# Minibinder design against a Methanomicrobia protein tyrosine phosphatase

The starting design is a 69-residue helical minibinder that rests its first and third helices on a loop-rich surface of a protein tyrosine phosphatase from a Methanomicrobia archaeon. All structures and binding effects described here are computed, not measured.

Target sequence: MVIWIDEKLAVTPMPSDAELEDLAGCFKAVAVLVETGELEYDLQAWARFGVKVKHLPIPDFGTPSLAELRELADWITTETVNGSAVLVHCYAGIGRSGMVAAAYLVAKGCAVNAAIEHVKGRVHYALEHPEQVELVRQLARI

Starting design: NAEEKFMRLIEKLMYHIYKAKNKEEIEENFEKIEEIRKKLKELDEESRKKFAEMLEDLEEMLKEQLKNQ

Modelled complex:
């Protein structure tokens, strides 16, 4: 199940090995937010389908640093400008992925409250963790 | 804390709801809902009501999935 945040970014639950080829038909870059021990598929298999991988391991219900979130949002923006859609996944495509989706919108110039409301409207139960919301707000202030 | 624990349970349930491909897998998710319901007594009354409402919403989602099988 793929949930589009805008025309260039989507979030999804952690894919299986069998889903990678079909996803690679739509996405040329993927941001992977799970810690290595959470992975249930071969992360290296993305390269077989010509998909770039950015791996930013974030503890479940945790946050990256502000600098890491900014860097990831900039990377996503660069990949979308290069003409391909970007996929973001954590475990369920809700918590960590919702935070990154909101950060991406903020980095594109969306007002922070609008970014948060947009993601919550697309992704059930996204941005329910106050620390994740606060980090997105911090991003908007720099 | 207890609310974080239950949000983790909700997200894991959502993962399984999103991944279910057939009637058997959808029906297994009803069982997961009931397991979480048994634990709601661990929460204060306000949180219990919040998570009970979330579980009701997810149960309706499962019913819609079954109609589409």
């Amino acid at each position: 199940m793929v949930i589009w945040i805008d025309e260039k970014l989507a979030v999804t639950p952690m894919p299986s090995d069998a889903e990678l080829e079909d996803l690679a038909g739509c996405f040329k870059a993927v941001a992977v937010l799970v810690e290595t021990g959470e992975l249930e598929y071969d992360l290296q298999a993305w390269a077989r389908f010509g998909v770039k991988v950015k791996h930013l391991p974030i503890p479940d219900f945790g946050t990256p640093s502000l600098a890491e979130l900014r860097e990831l949002a900039d990377w996503i923006t660069t990949e979308t400008v290069n003409g391909s859609a970007v996929l973001v996944h954590c475990y369920a495509g809700i918590g960590r992925s919702g935070m990154v989706a909101a950060a991406y919108l903020v980095a594109k110039g969306c007002a922070v409250n609008a970014a948060i409301e947009h993601v919550k409207g697309r992704v059930h139960y996204a941005l329910e963790h106050p620390e994740q919301v606060e980090l997105v707000r911090q991003l908007a202030r720099i | 804390n207890a609310e974080e624990k239950f949000m983790r349970l909700i997200e894991k349930l959502m993962y399984h709801i999103y991944k279910a491909k057939n009637k058997e897998e959808i029906e297994e998710n009803f069982e997961k809902i009931e397991e979480i319901r048994k634990k709601l007594k661990e929460l204060d009354e306000e949180s219990r009501k919040k998570f009970a409402e979330m579980l009701e919403d997810l149960e309706e989602m499962l019913k819609e999935q079954l109609k589409n099988q």

At one end of helix 1, binder M7, R8 and E11 gather around target F61. Further along, binder M14, Y15 and Y18 cover a patch that includes target P13, Y91 and I94, and binder K19 pairs with target E19. Binder I10 and M14 meet target Y125, as do M54 and L58 from helix 3. The starting design serves as the first lead.

1. E4M leaves predicted affinity about unchanged. Methionine rests against target H129, which the glutamate only grazed, but this contact near the start of helix 1 appears to add little. The substitution is not kept.

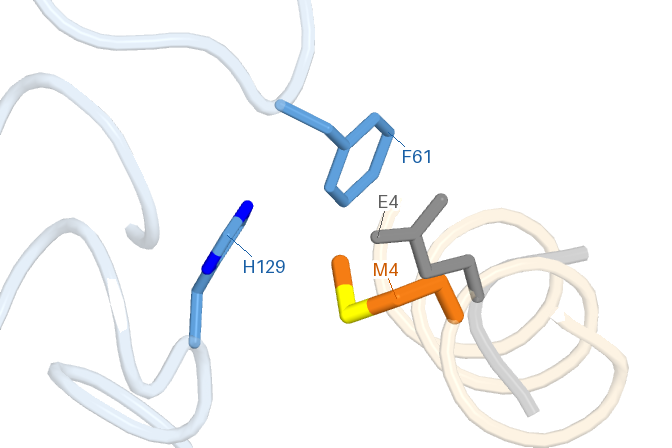
E4M beside target F61 and H129, with the old side chain in gray, the new one in orange and target residues in blue. Only one of the repeated predictions is pictured each time, with dashes for its possible hydrogen bonds; the text counts only contacts that most of the models share.

2. K12F, Y15M and K19H are predicted to destabilize the complex greatly. Binder F12 gains packing against target Y91, but position 15 gives up target P13, A92 and E40, and position 19 loses its salt bridge to target E19. These losses may outweigh the new contacts, though their separate effects are unresolved.

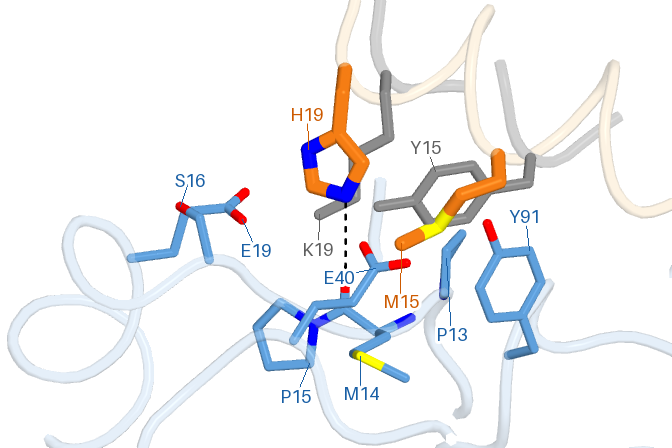
Y15M and K19H with target P13, M14, E19, E40 and Y91.

3. With R8L, I10M and M54F, the design underperforms in silico. Leucine cannot reproduce the arginine's salt bridge to target D60, and binder M10 loses hold of target Y125, although F54 still meets that ring. The missing charge pair is one plausible cause.

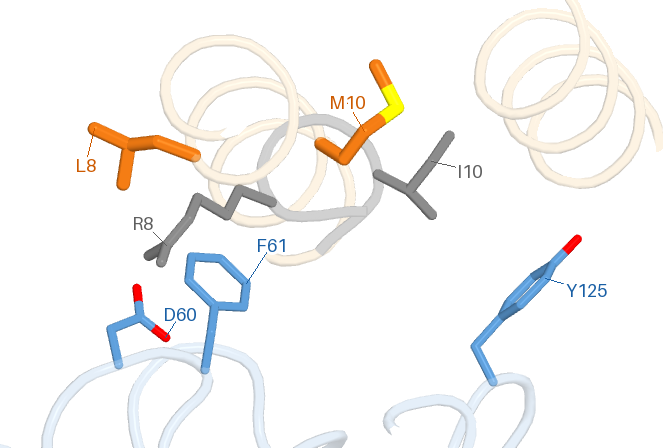
R8L and I10M with target D60, F61 and Y125.

4. M54A alone is expected to reduce affinity sharply. Alanine still touches target Y125 and adds a backbone hydrogen bond to it, so the contacts offer no obvious explanation. Methionine's longer side chain probably buries the ring more fully than a methyl group can.

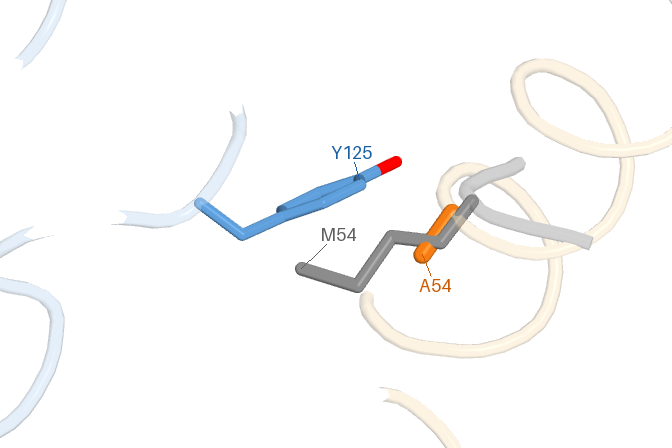
M54A beside target Y125.

5. After E4I, Y18M and D57V, the modelled interface deteriorates severely, and the binder cannot be placed reliably. Of the replaced residues, only Y18 was well engaged, against target M1, P13 and I94, which makes the loss of its ring a reasonable suspect.

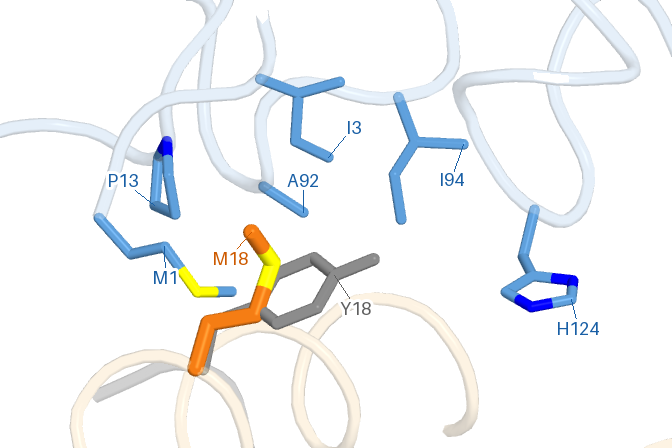
Y18M with target M1, P13 and I94.

6. The design carrying E4Y, Y15N and L58I underperforms by a wide margin in silico. Its bound position is uncertain, but a small, polar asparagine seems a poor replacement for the ring that covered target P13, Y91 and A92.

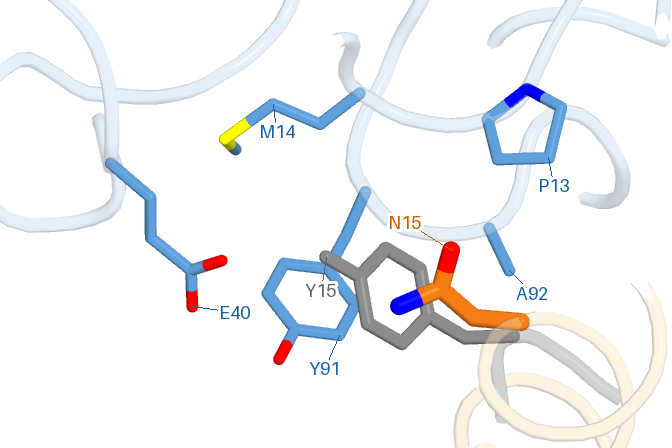
Y15N with target P13, E40, Y91 and A92.

7. E11Y is expected to enhance affinity and becomes the current lead. The glutamate held a negative charge close to target D60. Tyrosine removes that charge, retains target F61 and I94, reaches G95 and Y125, and hydrogen-bonds to the Y125 backbone. Reduced repulsion and fuller packing probably both contribute.

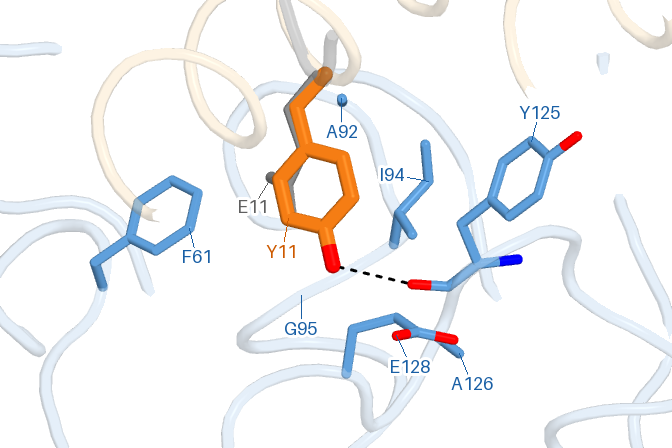
E11Y among target F61, I94, G95 and Y125.

8. With M7W, Y15F, E25Q and D57E added, the modelled interface improves, and all four carry forward. Tryptophan extends position 7 from target F61 and E128 to Y125 and H129. Binder F15 preserves the ring's packing without the hydrogen bond to target E40, suggesting that the hydroxyl is dispensable. Binder E57 retains a hydrogen bond to target Y125, while Q25 on helix 2 makes no lasting contact. No single substitution can be credited.

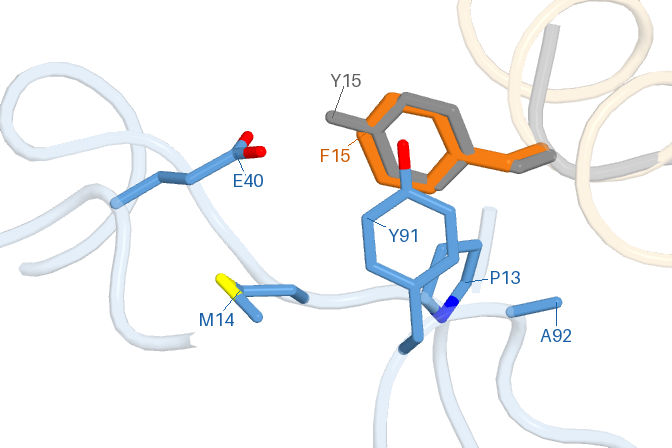
Y15F with target P13, E40, Y91 and A92.

9. Combining I10V, M14S, F15D and Y18W is predicted to destabilize the complex severely. No dependable binding arrangement emerges. Serine and aspartate put polar groups where the binder met target I94, Y125 and P13, probably disrupting the hydrophobic center of the interface.

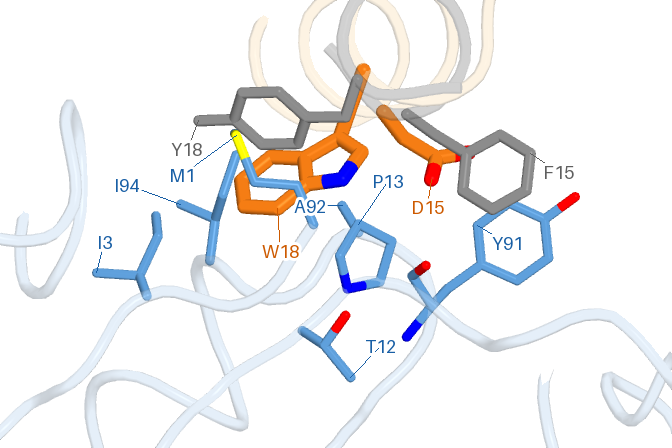
Y18W and F15D with target M1, P13, Y91, A92 and I94.

10. For W7F, K19Y and L58V, a large reduction in affinity is expected, and the binder's placement is unresolved. Tyrosine lacks the charge that paired binder K19 with target E19, while the other substitutions shrink side chains that met target Y125. Either could matter.

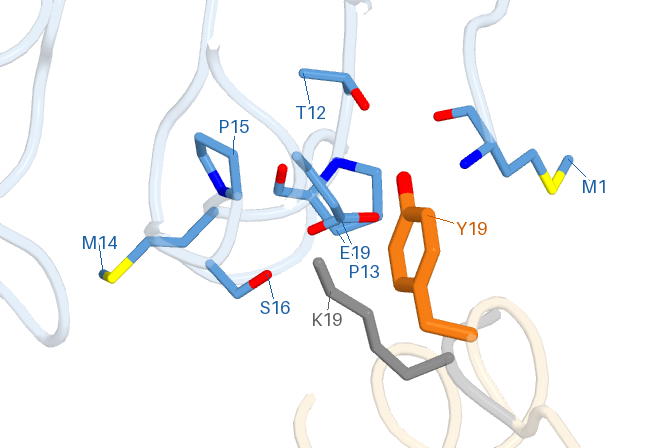
K19Y, with the variant laid onto the earlier design's pose, near target P13, M14 and E19.

11. A2K performs on a par with the current lead in silico and is not retained. Neither side chain engages the target from this tip of helix 1.

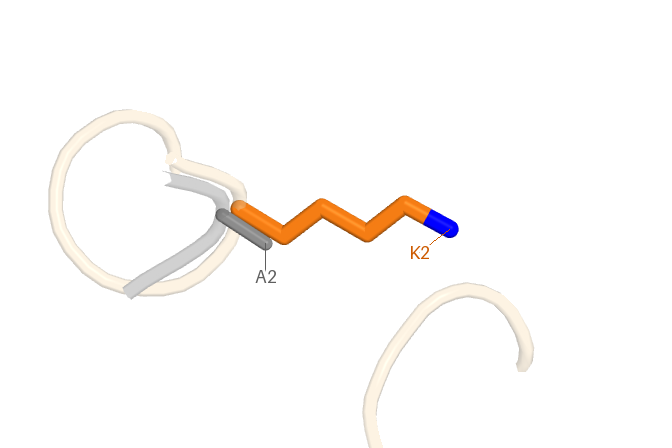
A2K, with no target residue close enough to draw.

12. W7L makes little difference to predicted affinity, so W7 stays. Leucine holds target F61 and E128 but releases Y125 and H129, which binder Y11 and E4 respectively pick up. That compensation may explain why the large ring is unnecessary here.

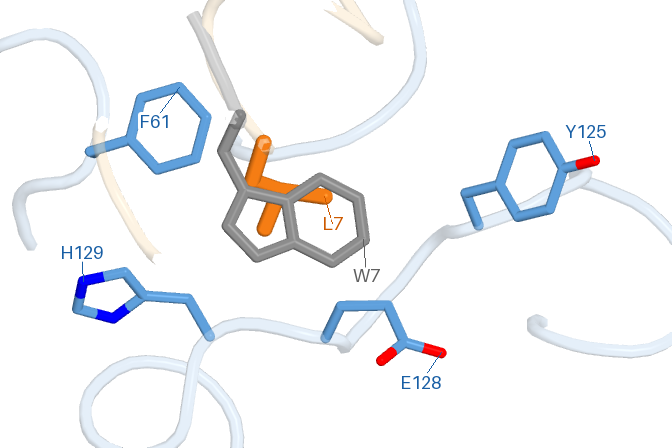
W7L with target F61, Y125, E128 and H129.

13. E4Q, K12D and L58I together are predicted to stabilize the complex, and this design becomes the current lead. Binder Q4 now lies against target F61, D12 hydrogen-bonds to target Y91 where lysine only brushed it, and I58 stays on target Y125. Binder K19 and M61 also gain target P13 and H124, respectively. The benefit may be spread across these contacts.

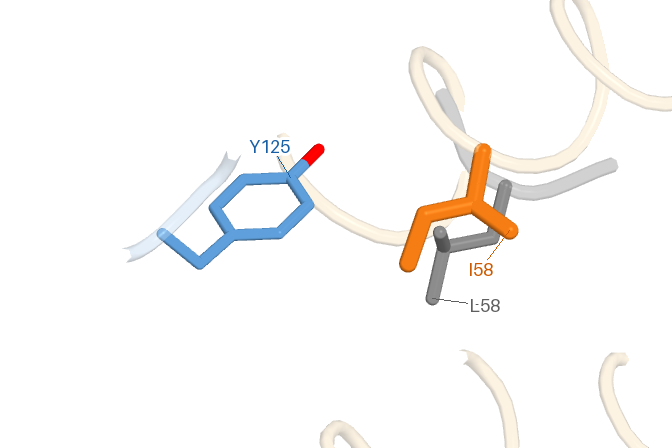
L58I beside target Y125.

14. With R8W, K19Y and I58Y, the modelled interface deteriorates drastically, leaving no trustworthy bound structure. The substitutions remove the salt-bridge partners of target D60 and E19 and add bulk beside target Y125. Lost charge pairing and crowding are both plausible causes.

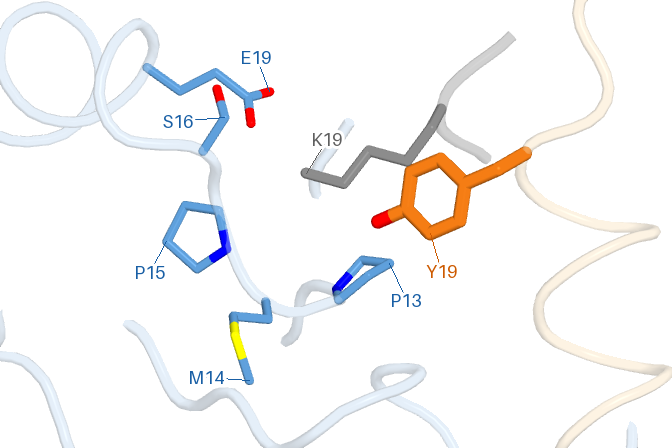
K19Y near target P13, M14, P15, S16 and E19.

15. Q4N, E57R and M61H are expected to reduce affinity. Binder N4 still reaches target F61, but R57 loses the hydrogen bond to target Y125, and binder H61 abandons the methionine's packing against target H124 and Y125. This points tentatively to helix 3.

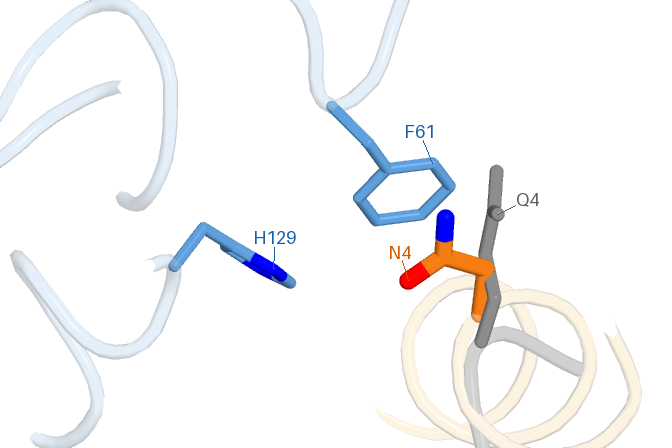
Q4N with target F61 and H129.

16. F15W, M54S and E57Q yield a design that greatly underperforms the current lead in silico. Tryptophan leaves target Y91 for M1, I3, T12 and I94, while binder Y11 and Q57 lack the earlier hydrogen bonds to target Y125, and D12 loses its bond to target Y91. The larger ring may displace helix 1, although shortening binder M54 was already very costly by itself in design 4.

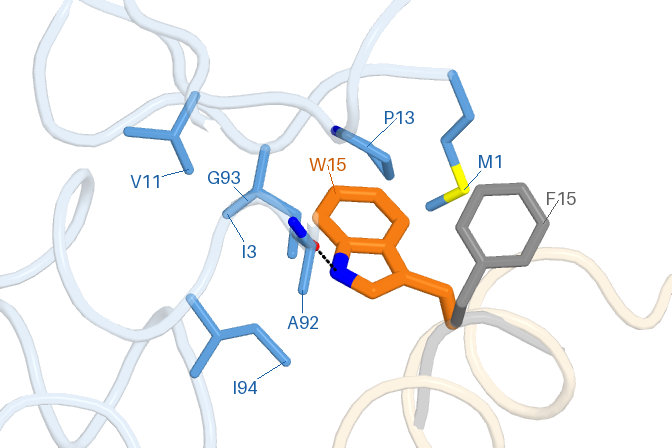
F15W, with the old binder laid onto the new pose, near target M1, I3, P13, A92 and I94.

Design 13 is the best overall and far outperforms the starting design in silico, with a confidently predicted interface. It carries E4Q, M7W, E11Y, K12D, Y15F, E25Q, D57E and L58I.

Final design: NAEQKFWRLIYDLMFHIYKAKNKEQIEENFEKIEEIRKKLKELDEESRKKFAEMLEEIEEMLKEQLKNQ

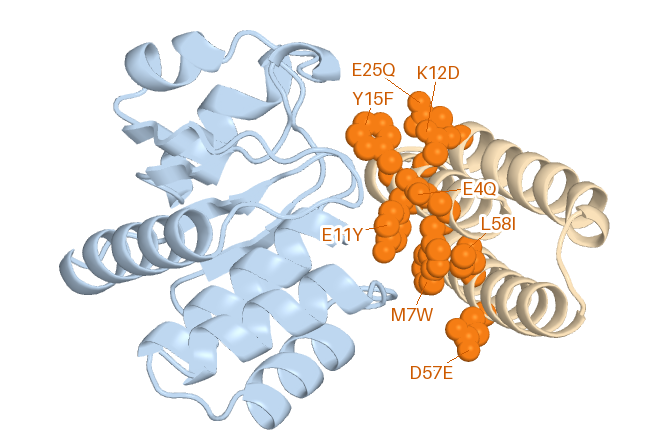
The final complex, with the target in pale blue, the binder in pale orange and side chains that differ from the start as orange spheres.

The predictions favor a hydrophobic stripe along binder helix 1, flanked by positive charges. The clearest gain comes from tyrosine in place of glutamate at binder position 11, against target F61, I94 and G95. Position 15 accepts phenylalanine or tyrosine over target P13, Y91 and A92, and position 7 takes tryptophan or leucine against target F61. Binder M14 and Y18 complete the stripe around target I94, while R8 and K19 pair with target D60 and E19. At the edge, polar binder Q4 and D12 are favored as part of a combination.

On helix 3, the predictions favor surrounding target Y125 with methionine at binder positions 54 and 61, isoleucine or leucine at 58, and a hydrogen-bonding carboxylate at 57. They argue most directly against shortening binder M54 or placing an acid at position 11. Removing either flanking positive charge, or putting a nonaromatic residue or tryptophan at position 15, also looks unfavorable, though that evidence comes only from combined substitutions.